The target was an aminotransferase class IV protein from Streptomyces albidoflavus, and the sequence used may be only one domain of it. Enzymes of this class use the cofactor pyridoxal phosphate to move amino groups between molecules.

Target sequence: PRSTLPRPSAASDAYQRPPPHGPLRVRSVVHRRDLPEVKSVGLCPTLRLRRQAQRAGYDDVLFTGPDGDILEGGTWNVGLVRGGEVVWPGGEVLAGTTRQLLRRATDGPTELVGLADLDSVEAVFATNAAVGVRPVTGIDDREFPAAHPSVSRLAEIYQALPGSPL

The site on the target was built mostly from loops, with pieces of helix and strand beside them. It carried many acidic residues (D119, E122, D141, E143 and E156), two basic ones (R142 and R153), two prolines that offered compact nonpolar surfaces (P145 and P149), and a glycine pair (G83 and G84) with no side chains to grip. Every structure and every outcome described here was computed, and nothing was measured in a laboratory.

The binder was a nanobody, a single antibody domain that usually meets its target through three loops, CDR1, CDR2 and CDR3. Residues are numbered sequentially along each chain, not by an antibody scheme.

Starting binder: QVQLQESGGGLVQPGGSLRLSCAASGSTSLIKLMGWYRQVPGKERELVATINRDGHTSFADSARGRFTISRGNAKNTVYLQMNNLKPEDTAVYYCWSFTRIRRGGETWGQGTQVTVSS

Predicted complex (target, then binder):
């Protein structure tokens, strides 16, 4: 780099729409009860587990219960498409505002869905307030499509709501 | 491996109907989901409709109410029935499938042209 000056004005770059986030490939990790209680934002273990997953070629982690029930990501809720409709994991999840909004908009049920049930799952997505709806294309060695009409509909619902949860 | 062959495209007047067919061959027992995309030149492919093994269907908003998707008796053929066609439905339509494998789960057909014009 021959220039010591900043690139062209940040004001012109700030008006460009940021690119959408890419898909996630995640590694499942059991949420252990014998550790000190961890609130909605994890202590150091979540960052360590994410780092370990990243070294193994994944983007992030997906937490499950001891019996394999799918719960949530470290900083996002997970949703699934089963039987053509969106379903949300039951059990001990911290339901974020984006999940609550999308659940109300779609009337989607909550279900206990385990890793063993993934053969019946058509698509998987992550959601939080920062990125909206983002496809999950891999859980461990299981593959999922990057697009599904039910997931695209959720993403459009999110984009049509100007930041006001109900 | 899965191979997909589309047929049924063509020229139709606005308000008309077409039925697209997609025959799957090869390792079809691995197919988890089938469906149709479409692409207008210069634009990204748009997912139009999907159908799973159990026959449940899903549709993009642009297709909902006008298109239906179904399987043939052997379940290796998928049909897209397109009714009340409009000029904006003009595109190359691609059959698509997703299989449960570790890599390369998507398979695409070669495409069939649908043109809606008076």
């Amino acid at each position: 780099p021959r220039s010591t000056l900043p690139r062209p004005s940040a004001a012109s770059d700030a008006y460009q729409r940021p690119p959408p986030h890419g898909p996630l490939r995640v590694r499942s990790v059991v949420h252990r009860r014998d550790l000190p209680e961890v609130k909605s934002v994890g202590l150091c273990p979540t960052l360590r587990l994410r780092r370990q997953a990243q070294r193994a070629g994944y983007d992030d982690v997906l937490f499950t219960g001891p019996d394999g029930d799918i719960l949530e990501g470290g900083t996002w809720n997970v949703g699934l498409v089963r039987g053509g409709e969106v379903v949300w994991p039951g059990g001990e999840v911290l339901a974020g505002t984006t999940r609550q909004l999308l659940r109300r908009a779609t009337d989607g049920p909550t279900e206990l869905v385990g890793l063993a049930d993934l053969d019946s799952v058509e698509a998987v997505f992550a959601t939080n307030a920062a990125v909206g709806v983002r496809p999950v294309t891999g859980i461990d060695d299981r593959e999922f499509p990057a697009a599904h009409p039910s997931v695209s509909r959720l993403a459009e619902i999110y984009q049509a709501l100007p930041g006001s949860p109900l | 491996q899965v191979q997909l062959q589309e047929s049924g495209g063509g020229l139709v007047q606005p308000g008309g109907s077409l039925r697209l067919s997609c025959a799957a061959s090869g390792s079809t027992s691995l197919i988890k989901l089938m469906g149709w995309y479409r692409q207008v030149p210069g634009k990204e492919r748009e997912l139009v409709a999907t159908i799973n093994r159990d026959g449940h269907t899903s549709f993009a908003d642009s297709a909902r109410g006008r298109f239906t998707i179904s399987r043939g008796n052997a379940k290796n053929t998928v049909y897209l029935q397109m009714n009340n066609l409009k000029p904006e439905d003009t595109a190359v339509y691609y059959c698509w499938s997703f299989t449960r494998i570790r890599r390369g789960g998507e398979t695409w057909g070669q495409g069939t042209q649908v043109t809606v014009s008076s």

In the starting model, the binder's K32 (CDR1) hydrogen-bonded through its side chain to the backbone of the target's V121, while L33 lay against E122. In CDR2, T50 and S58 touched the target's P149, N52 hydrogen-bonded to E122, and H56 sat over G83. In CDR3, W96 and F98 covered P145, R100 formed a salt bridge with D119, and R102 rested on D141. The framework helped too: L47 packed against A147, H148 and P149, and D61 paired with R153, although D61 also lay near the like-charged E156, and the binder's R64 lay near R153. This design was the first "current lead", the running best against which each mutation was judged.

Trial 1 made one mutation in CDR2, H56S. The predicted affinity was essentially unchanged, so the current lead stayed as it was. H56 had rested on the target's G83. The smaller S56 kept that contact and added a side-chain hydrogen bond to the G83 backbone. A glycine offers little surface to either side chain, which may be why the exchange mattered so little.

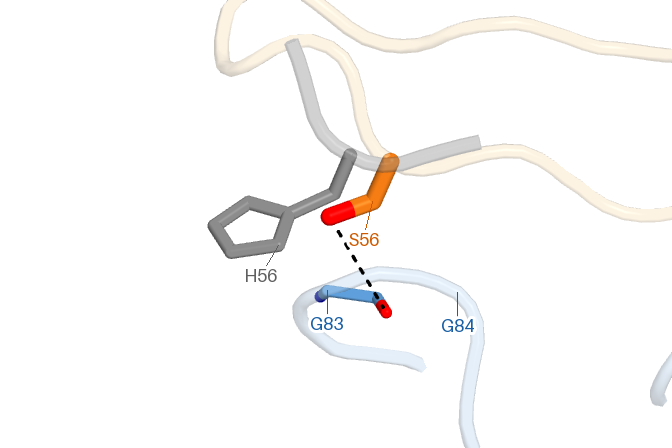
H56S in CDR2, with the old side chain in gray, the new one in orange and the target's G83 and G84 in blue. Throughout, dashed lines are the polar contacts of just the one model drawn; the description keeps to bonds found in a majority of the models.

Trial 2 tested S58Q, also in CDR2. By the score, the variant was far inferior, and it was dropped. S58 had hydrogen-bonded through its side chain to the backbone of the target's G84 while touching P149. With Q58 the model no longer settled on a trustworthy arrangement, so no new contacts can be read from it. Glutamine is considerably longer than serine, and the likeliest reason is that the extra length did not fit beside P149.

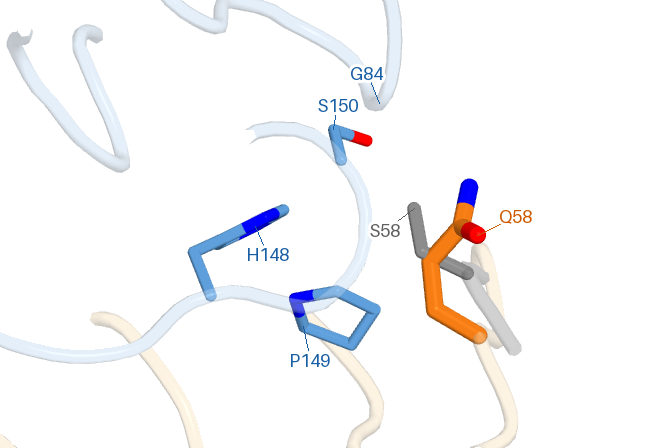
S58Q in CDR2, near the target's G84, H148, P149 and S150.

Trial 3 combined G55D/H56S in CDR2 with R100N in CDR3. The modelled interaction got stronger, and this triple mutant became the current lead. D55, like G55 before it, had no steady contact with the target, and S56 still sat on G83. The visible change was at position 100: the salt bridge from R100 to the target's D119 was gone, and N100 lay against E143 instead. Nearby, the binder's R103 now touched the target's R25, while R102 let go of D141. H56S had made no real difference alone, so the gain probably came from G55D, R100N or the combination, and the trial could not say which.

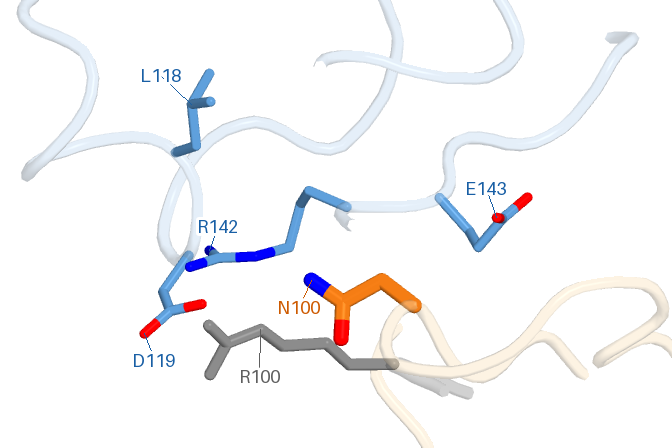
R100N in CDR3, near the target's L118, D119, R142 and E143.

Trial 4 changed the new residue in CDR3 again, with N100L. Predicted affinity was much lower, and N100 was kept. N100 had packed against the target's E143; L100 lost that contact and only just reached D119. The contact between the binder's R103 and the target's R25 disappeared as well. Leucine is nonpolar and cannot hydrogen-bond through its side chain, which probably made it a poor match for acidic surroundings.

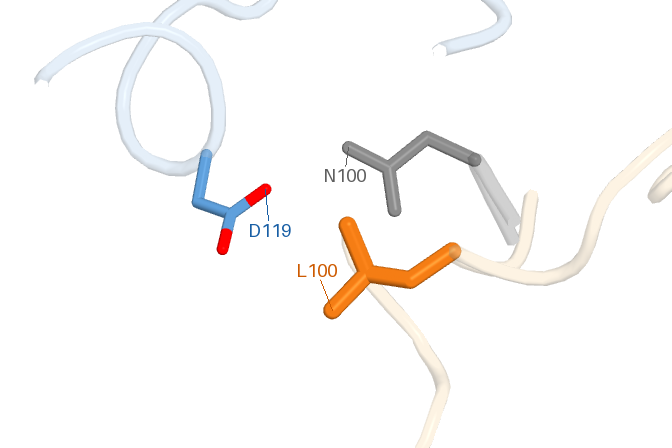
N100L in CDR3, with the earlier binder laid onto the new pose and the target's D119 shown.

Trial 5 moved along CDR3 to R102Y. The modelled interaction was about as strong as before, and the current lead stood. R102 had made only a glancing contact with the target's E143, and Y102 did the same. R103 again lost its contact with R25, this time without a change in ranking, which suggests that contact counted for little.

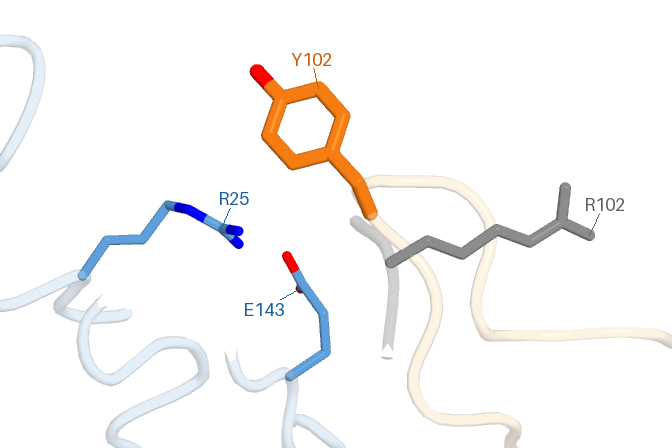
R102Y in CDR3, with the earlier binder laid onto the new pose and the target's R25 and E143 shown.

Trial 6 brought together three CDR2 mutations, N52D/S56A/S58E. The combination was far inferior by the score and was not carried forward. In the current lead, N52 hydrogen-bonded to the target's E122, S56 rested on G83, and S58 touched P149 while hydrogen-bonding to the G84 backbone and to S150. None of these contacts could be followed in the variant, whose predicted placement was unreliable. A negative charge at position 52, beside the acidic E122, would be expected to repel, but the three mutations were not separated.

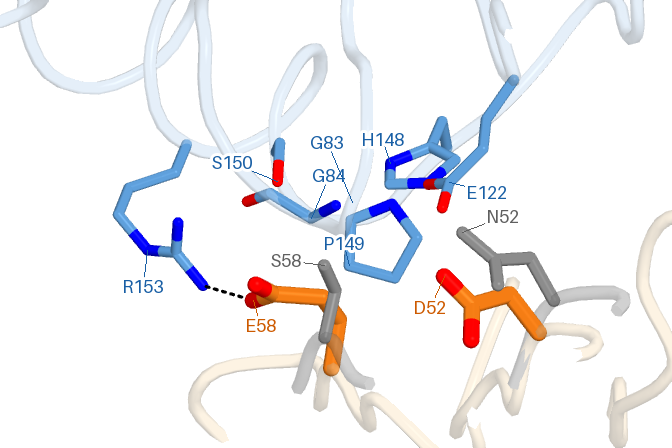
N52D and S58E in CDR2, near target residues including G84, E122, P149 and R153.

Trial 7 returned to CDR3 with R102G, which removed the side chain altogether. Predicted affinity barely moved, and the current lead was retained. Both R102 and G102 met the target's E143 only at the margin. Since the long, charged arginine could be deleted without penalty, its side chain was probably doing little there.

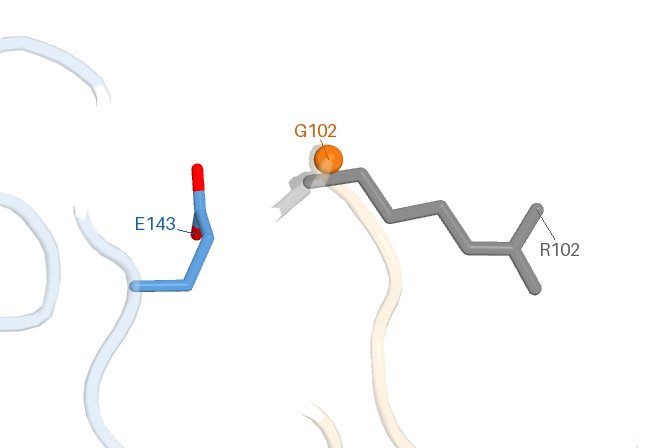
R102G in CDR3, with the earlier binder laid onto the new pose and the target's E143 shown.

Trial 8 joined T50W/S58L in CDR2 to N100A in CDR3. The modelled interaction became much weaker, so all three were discarded. T50 and S58 had both touched the target's P149, S58 had also hydrogen-bonded to S150 and the G84 backbone, and N100 had lain against E143. No dependable pose emerged to show what replaced these contacts. Two much larger side chains crowding the surface around P149 offer a plausible reason, though the loss of N100 could have contributed.

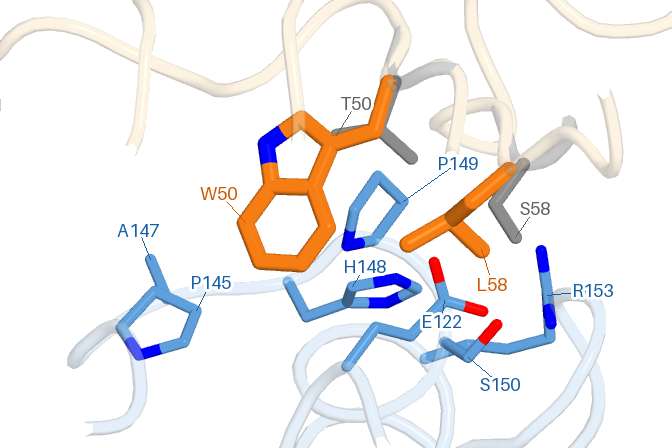
T50W and S58L in CDR2, with the variant laid onto the earlier design's pose, near target residues including E122, P145, H148 and P149.

Trial 9 tried a smaller residue at the same CDR2 position, S58A. This variant was superior by the score and became the current lead. A58 kept the packing against the target's P149 but gave up the side chain's hydrogen bonds to S150 and the G84 backbone. The neighboring F59 also lost a hydrogen bond from its backbone to the target's R153. The contacts alone, then, do not explain the gain. One inference is that a small nonpolar side chain suited the proline surface well enough to outweigh the lost hydrogen bonds.

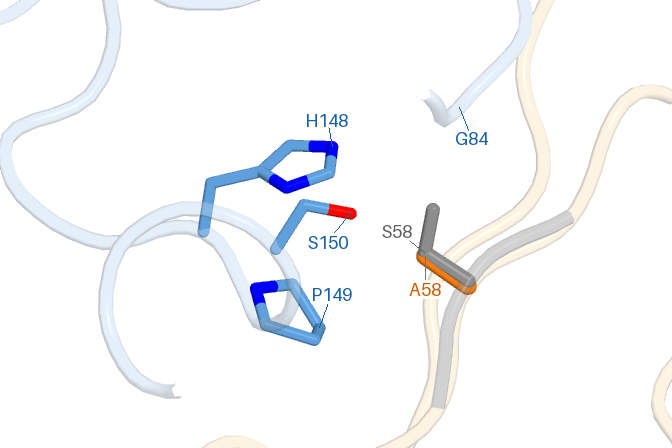
S58A in CDR2, near the target's G84, H148, P149 and S150.

Trial 10 replaced an aromatic residue of CDR3, F98L. Predicted affinity was lower, and F98 remained. L98 still packed against the same target residues as F98 had: E143, F144 and P145. Elsewhere, the binder's L33 moved off E122 and onto P145. Leucine is smaller than phenylalanine and lacks its flat ring, so it probably covered this patch less well even while touching the same residues.

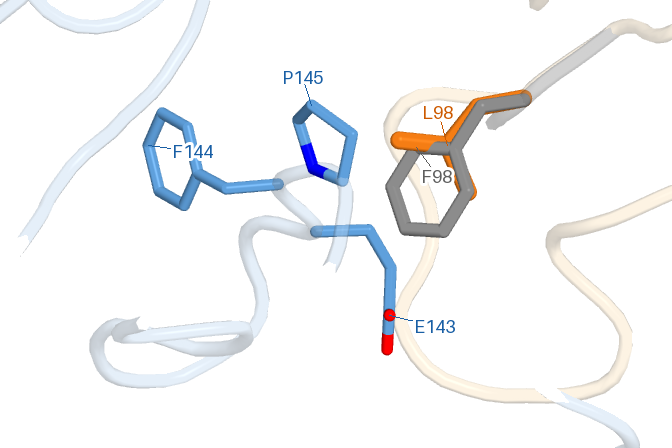
F98L in CDR3, with the earlier binder laid onto the new pose and the target's E143, F144 and P145 shown.

Trial 11 went to CDR1 with T28I. The score hardly distinguished the variant from the current lead, which was left unchanged. Neither T28 nor I28 held a steady contact with the target, so a neutral result is what one would expect from a position outside the interface.

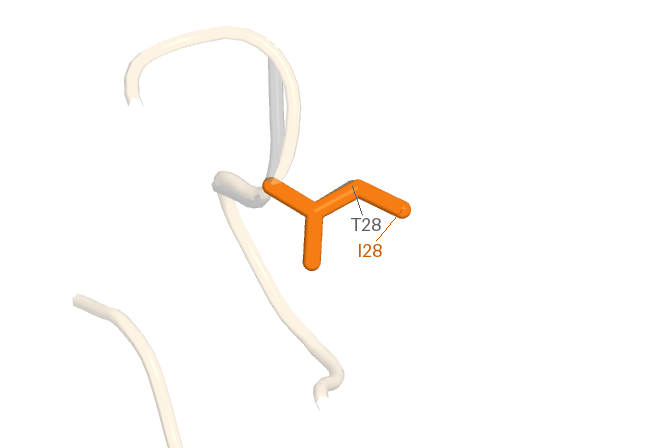
T28I in CDR1, with the earlier binder laid onto the new pose and no target residue close enough to be drawn.

Trial 12 came back to position 102 in CDR3 with R102F. The modelled interaction was far weaker, and R102 stayed. R102 had only grazed the target's E143, and F102 gave no trustworthy pose to compare. This result is hard to explain: tyrosine, also aromatic and differing from phenylalanine by one hydroxyl group, had been tolerated at this position. The contacts give no reason for the difference.

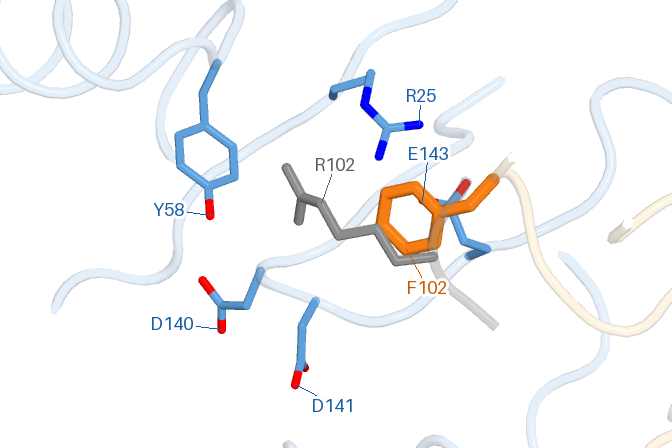
R102F in CDR3, with the variant laid onto the earlier design's pose, near target residues including R25, D141 and E143.

Trial 13 tested G105A, toward the end of CDR3. Predicted affinity stayed level, and the current lead did not change. Neither residue had a steady contact with the target, and adding a single methyl group there apparently disturbed nothing important.

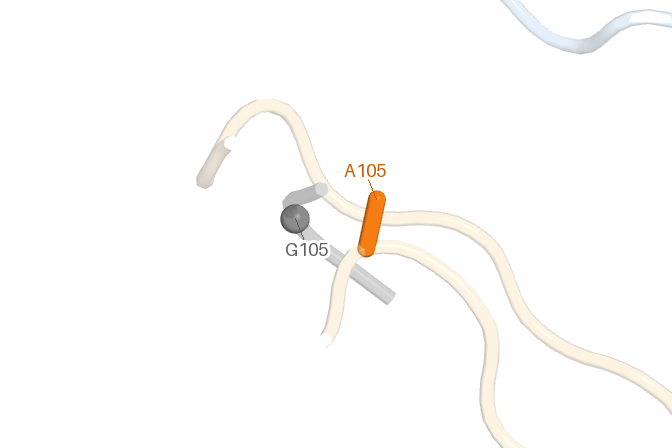
G105A in CDR3, with no target residue close enough to be drawn.

Trial 14 made the CDR3 mutation I101H. It was neither superior nor inferior by the score in any meaningful way, so I101 was kept. Both side chains lacked a steady contact with the target. The tolerance of so different a residue suggests that position 101 mattered little to the predicted interface.

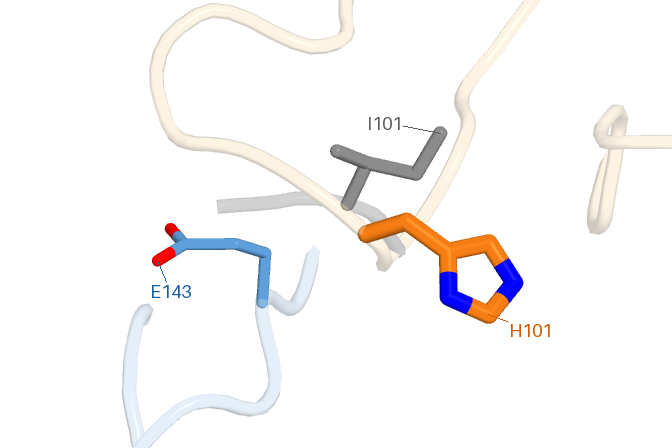
I101H in CDR3, near the target's E143.

Trial 15 placed a larger nonpolar residue in CDR2, T50L. Predicted affinity dropped sharply, and T50 was retained. The contacts would not have warned of this: T50 had packed against the target's P149, while L50 touched both P149 and H148, and the binder's L33 gained contact with P145. More contact did not mean a better prediction. Leucine's extra bulk may have strained the fit in a way the contacts do not reveal.

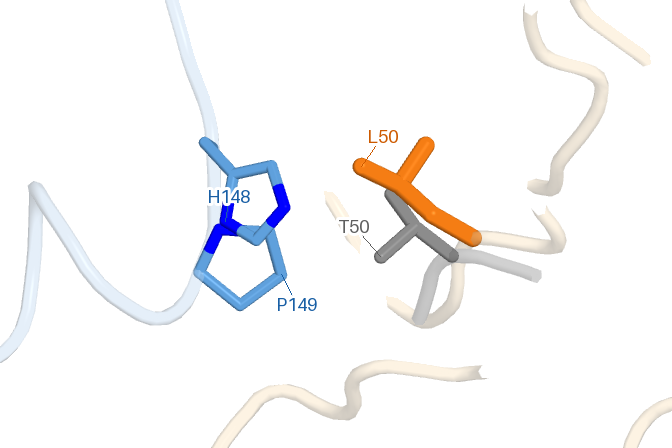
T50L in CDR2, near the target's H148 and P149.

Trial 16 combined L33I in CDR1, A58S in CDR2 and I101T in CDR3. The trio was far inferior by the score, and none of it was carried forward. I33 kept the contact with the target's E122 and added P145, S58 still packed against P149, and T101 just brushed E143. A58S undid the mutation that had helped in trial 9, so it may explain part of the drop. The contacts do not account for the rest, and L33I was never tested alone.

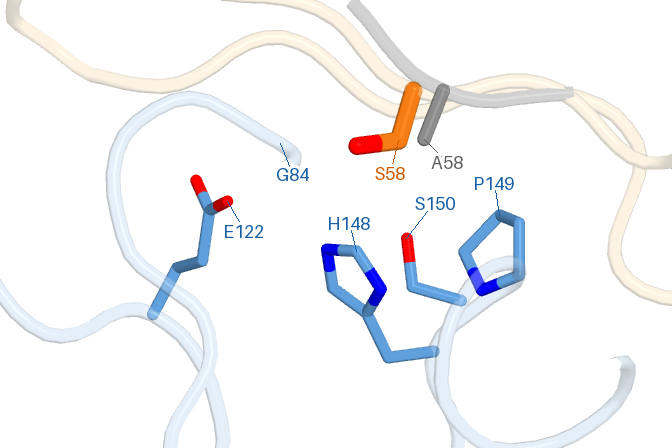
A58S in CDR2, near the target's G84, E122, H148, P149 and S150.

Trial 17 joined T50N in CDR2 to N100V/R102V in CDR3. The modelled interaction weakened greatly, and the current lead held. N50 still touched the target's P149, and V102 met E143 as marginally as R102 had. The clear loss was at position 100, where N100 had packed against E143 and shared a backbone-to-backbone hydrogen bond with it; V100 had no steady contact. As with leucine in trial 4, a nonpolar side chain probably suited this acidic spot badly, but the other two mutations may also have done harm.

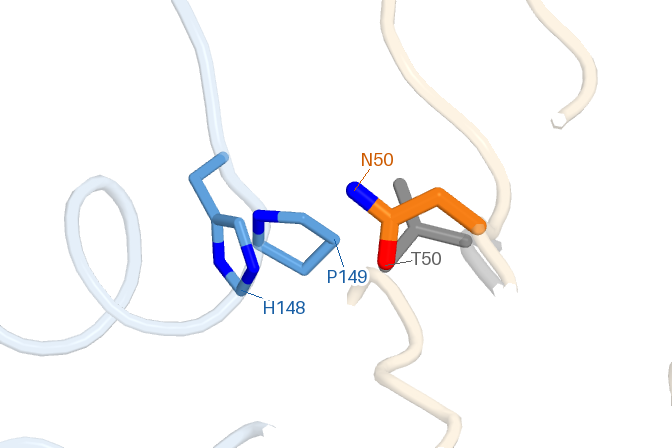
T50N in CDR2, near the target's H148 and P149.

Trial 18 tested I101T in CDR3 by itself. Predicted affinity was about the same, and the current lead was not replaced. I101 had no steady contact with the target, and T101 only skimmed E143. This makes I101T an unlikely culprit, at least alone, for the steep drop in trial 16.

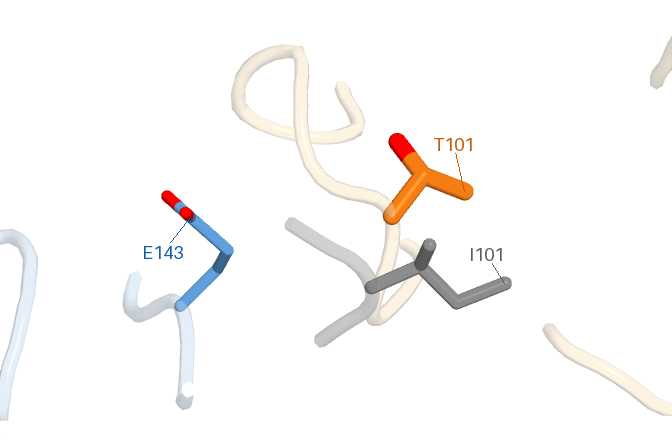
I101T in CDR3, near the target's E143.

The best design overall was therefore the one from trial 9, which differed from the start by G55D/H56S/S58A/R100N. It was far superior to the starting design by the score, although its predicted interface earned only moderate confidence.

Final binder: QVQLQESGGGLVQPGGSLRLSCAASGSTSLIKLMGWYRQVPGKERELVATINRDDSTAFADSARGRFTISRGNAKNTVYLQMNNLKPEDTAVYYCWSFTNIRRGGETWGQGTQVTVSS

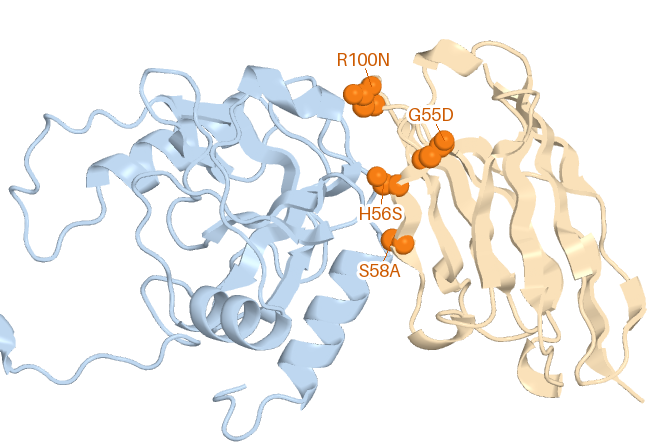
The whole final complex, with the target in pale blue, the binder in pale orange and the side chains that differ from the start as orange spheres.

What the predictions favored for this target was a close fit around its prolines and polar chemistry beside its acids. Position 58, against the target's P149, called for something very small: alanine ranked above serine, glutamine failed alone, and glutamate and leucine appeared only in combinations that failed. Position 50, on the same proline, favored threonine. Leucine there was costly by itself, while tryptophan and asparagine were tried only in company. Position 98 favored phenylalanine over leucine against E143, F144 and P145.

At position 100, beside E143, asparagine was the best supported choice. Leucine failed there alone, and alanine and valine in failed combinations, though the benefit of asparagine over the original arginine was never separated from G55D. N52 hydrogen-bonded to E122, and an acid there seems unwise, but that too was tested only in a group. K32, reaching the backbone of L118, D119 and V121 in the final model, D61, paired with R153, and the nonpolar L47 and W96 also appeared to carry the interface, yet none of them was ever varied.

Positions 28, 101 and 105 accepted the single changes tried, and position 56 took histidine or serine equally well. Position 102 tolerated arginine, tyrosine or glycine but not phenylalanine. The predictions thus warned most clearly against added bulk near P149 and nonpolar side chains at position 100, and they showed that gaining a contact, or losing a hydrogen bond, did not by itself foretell the ranking.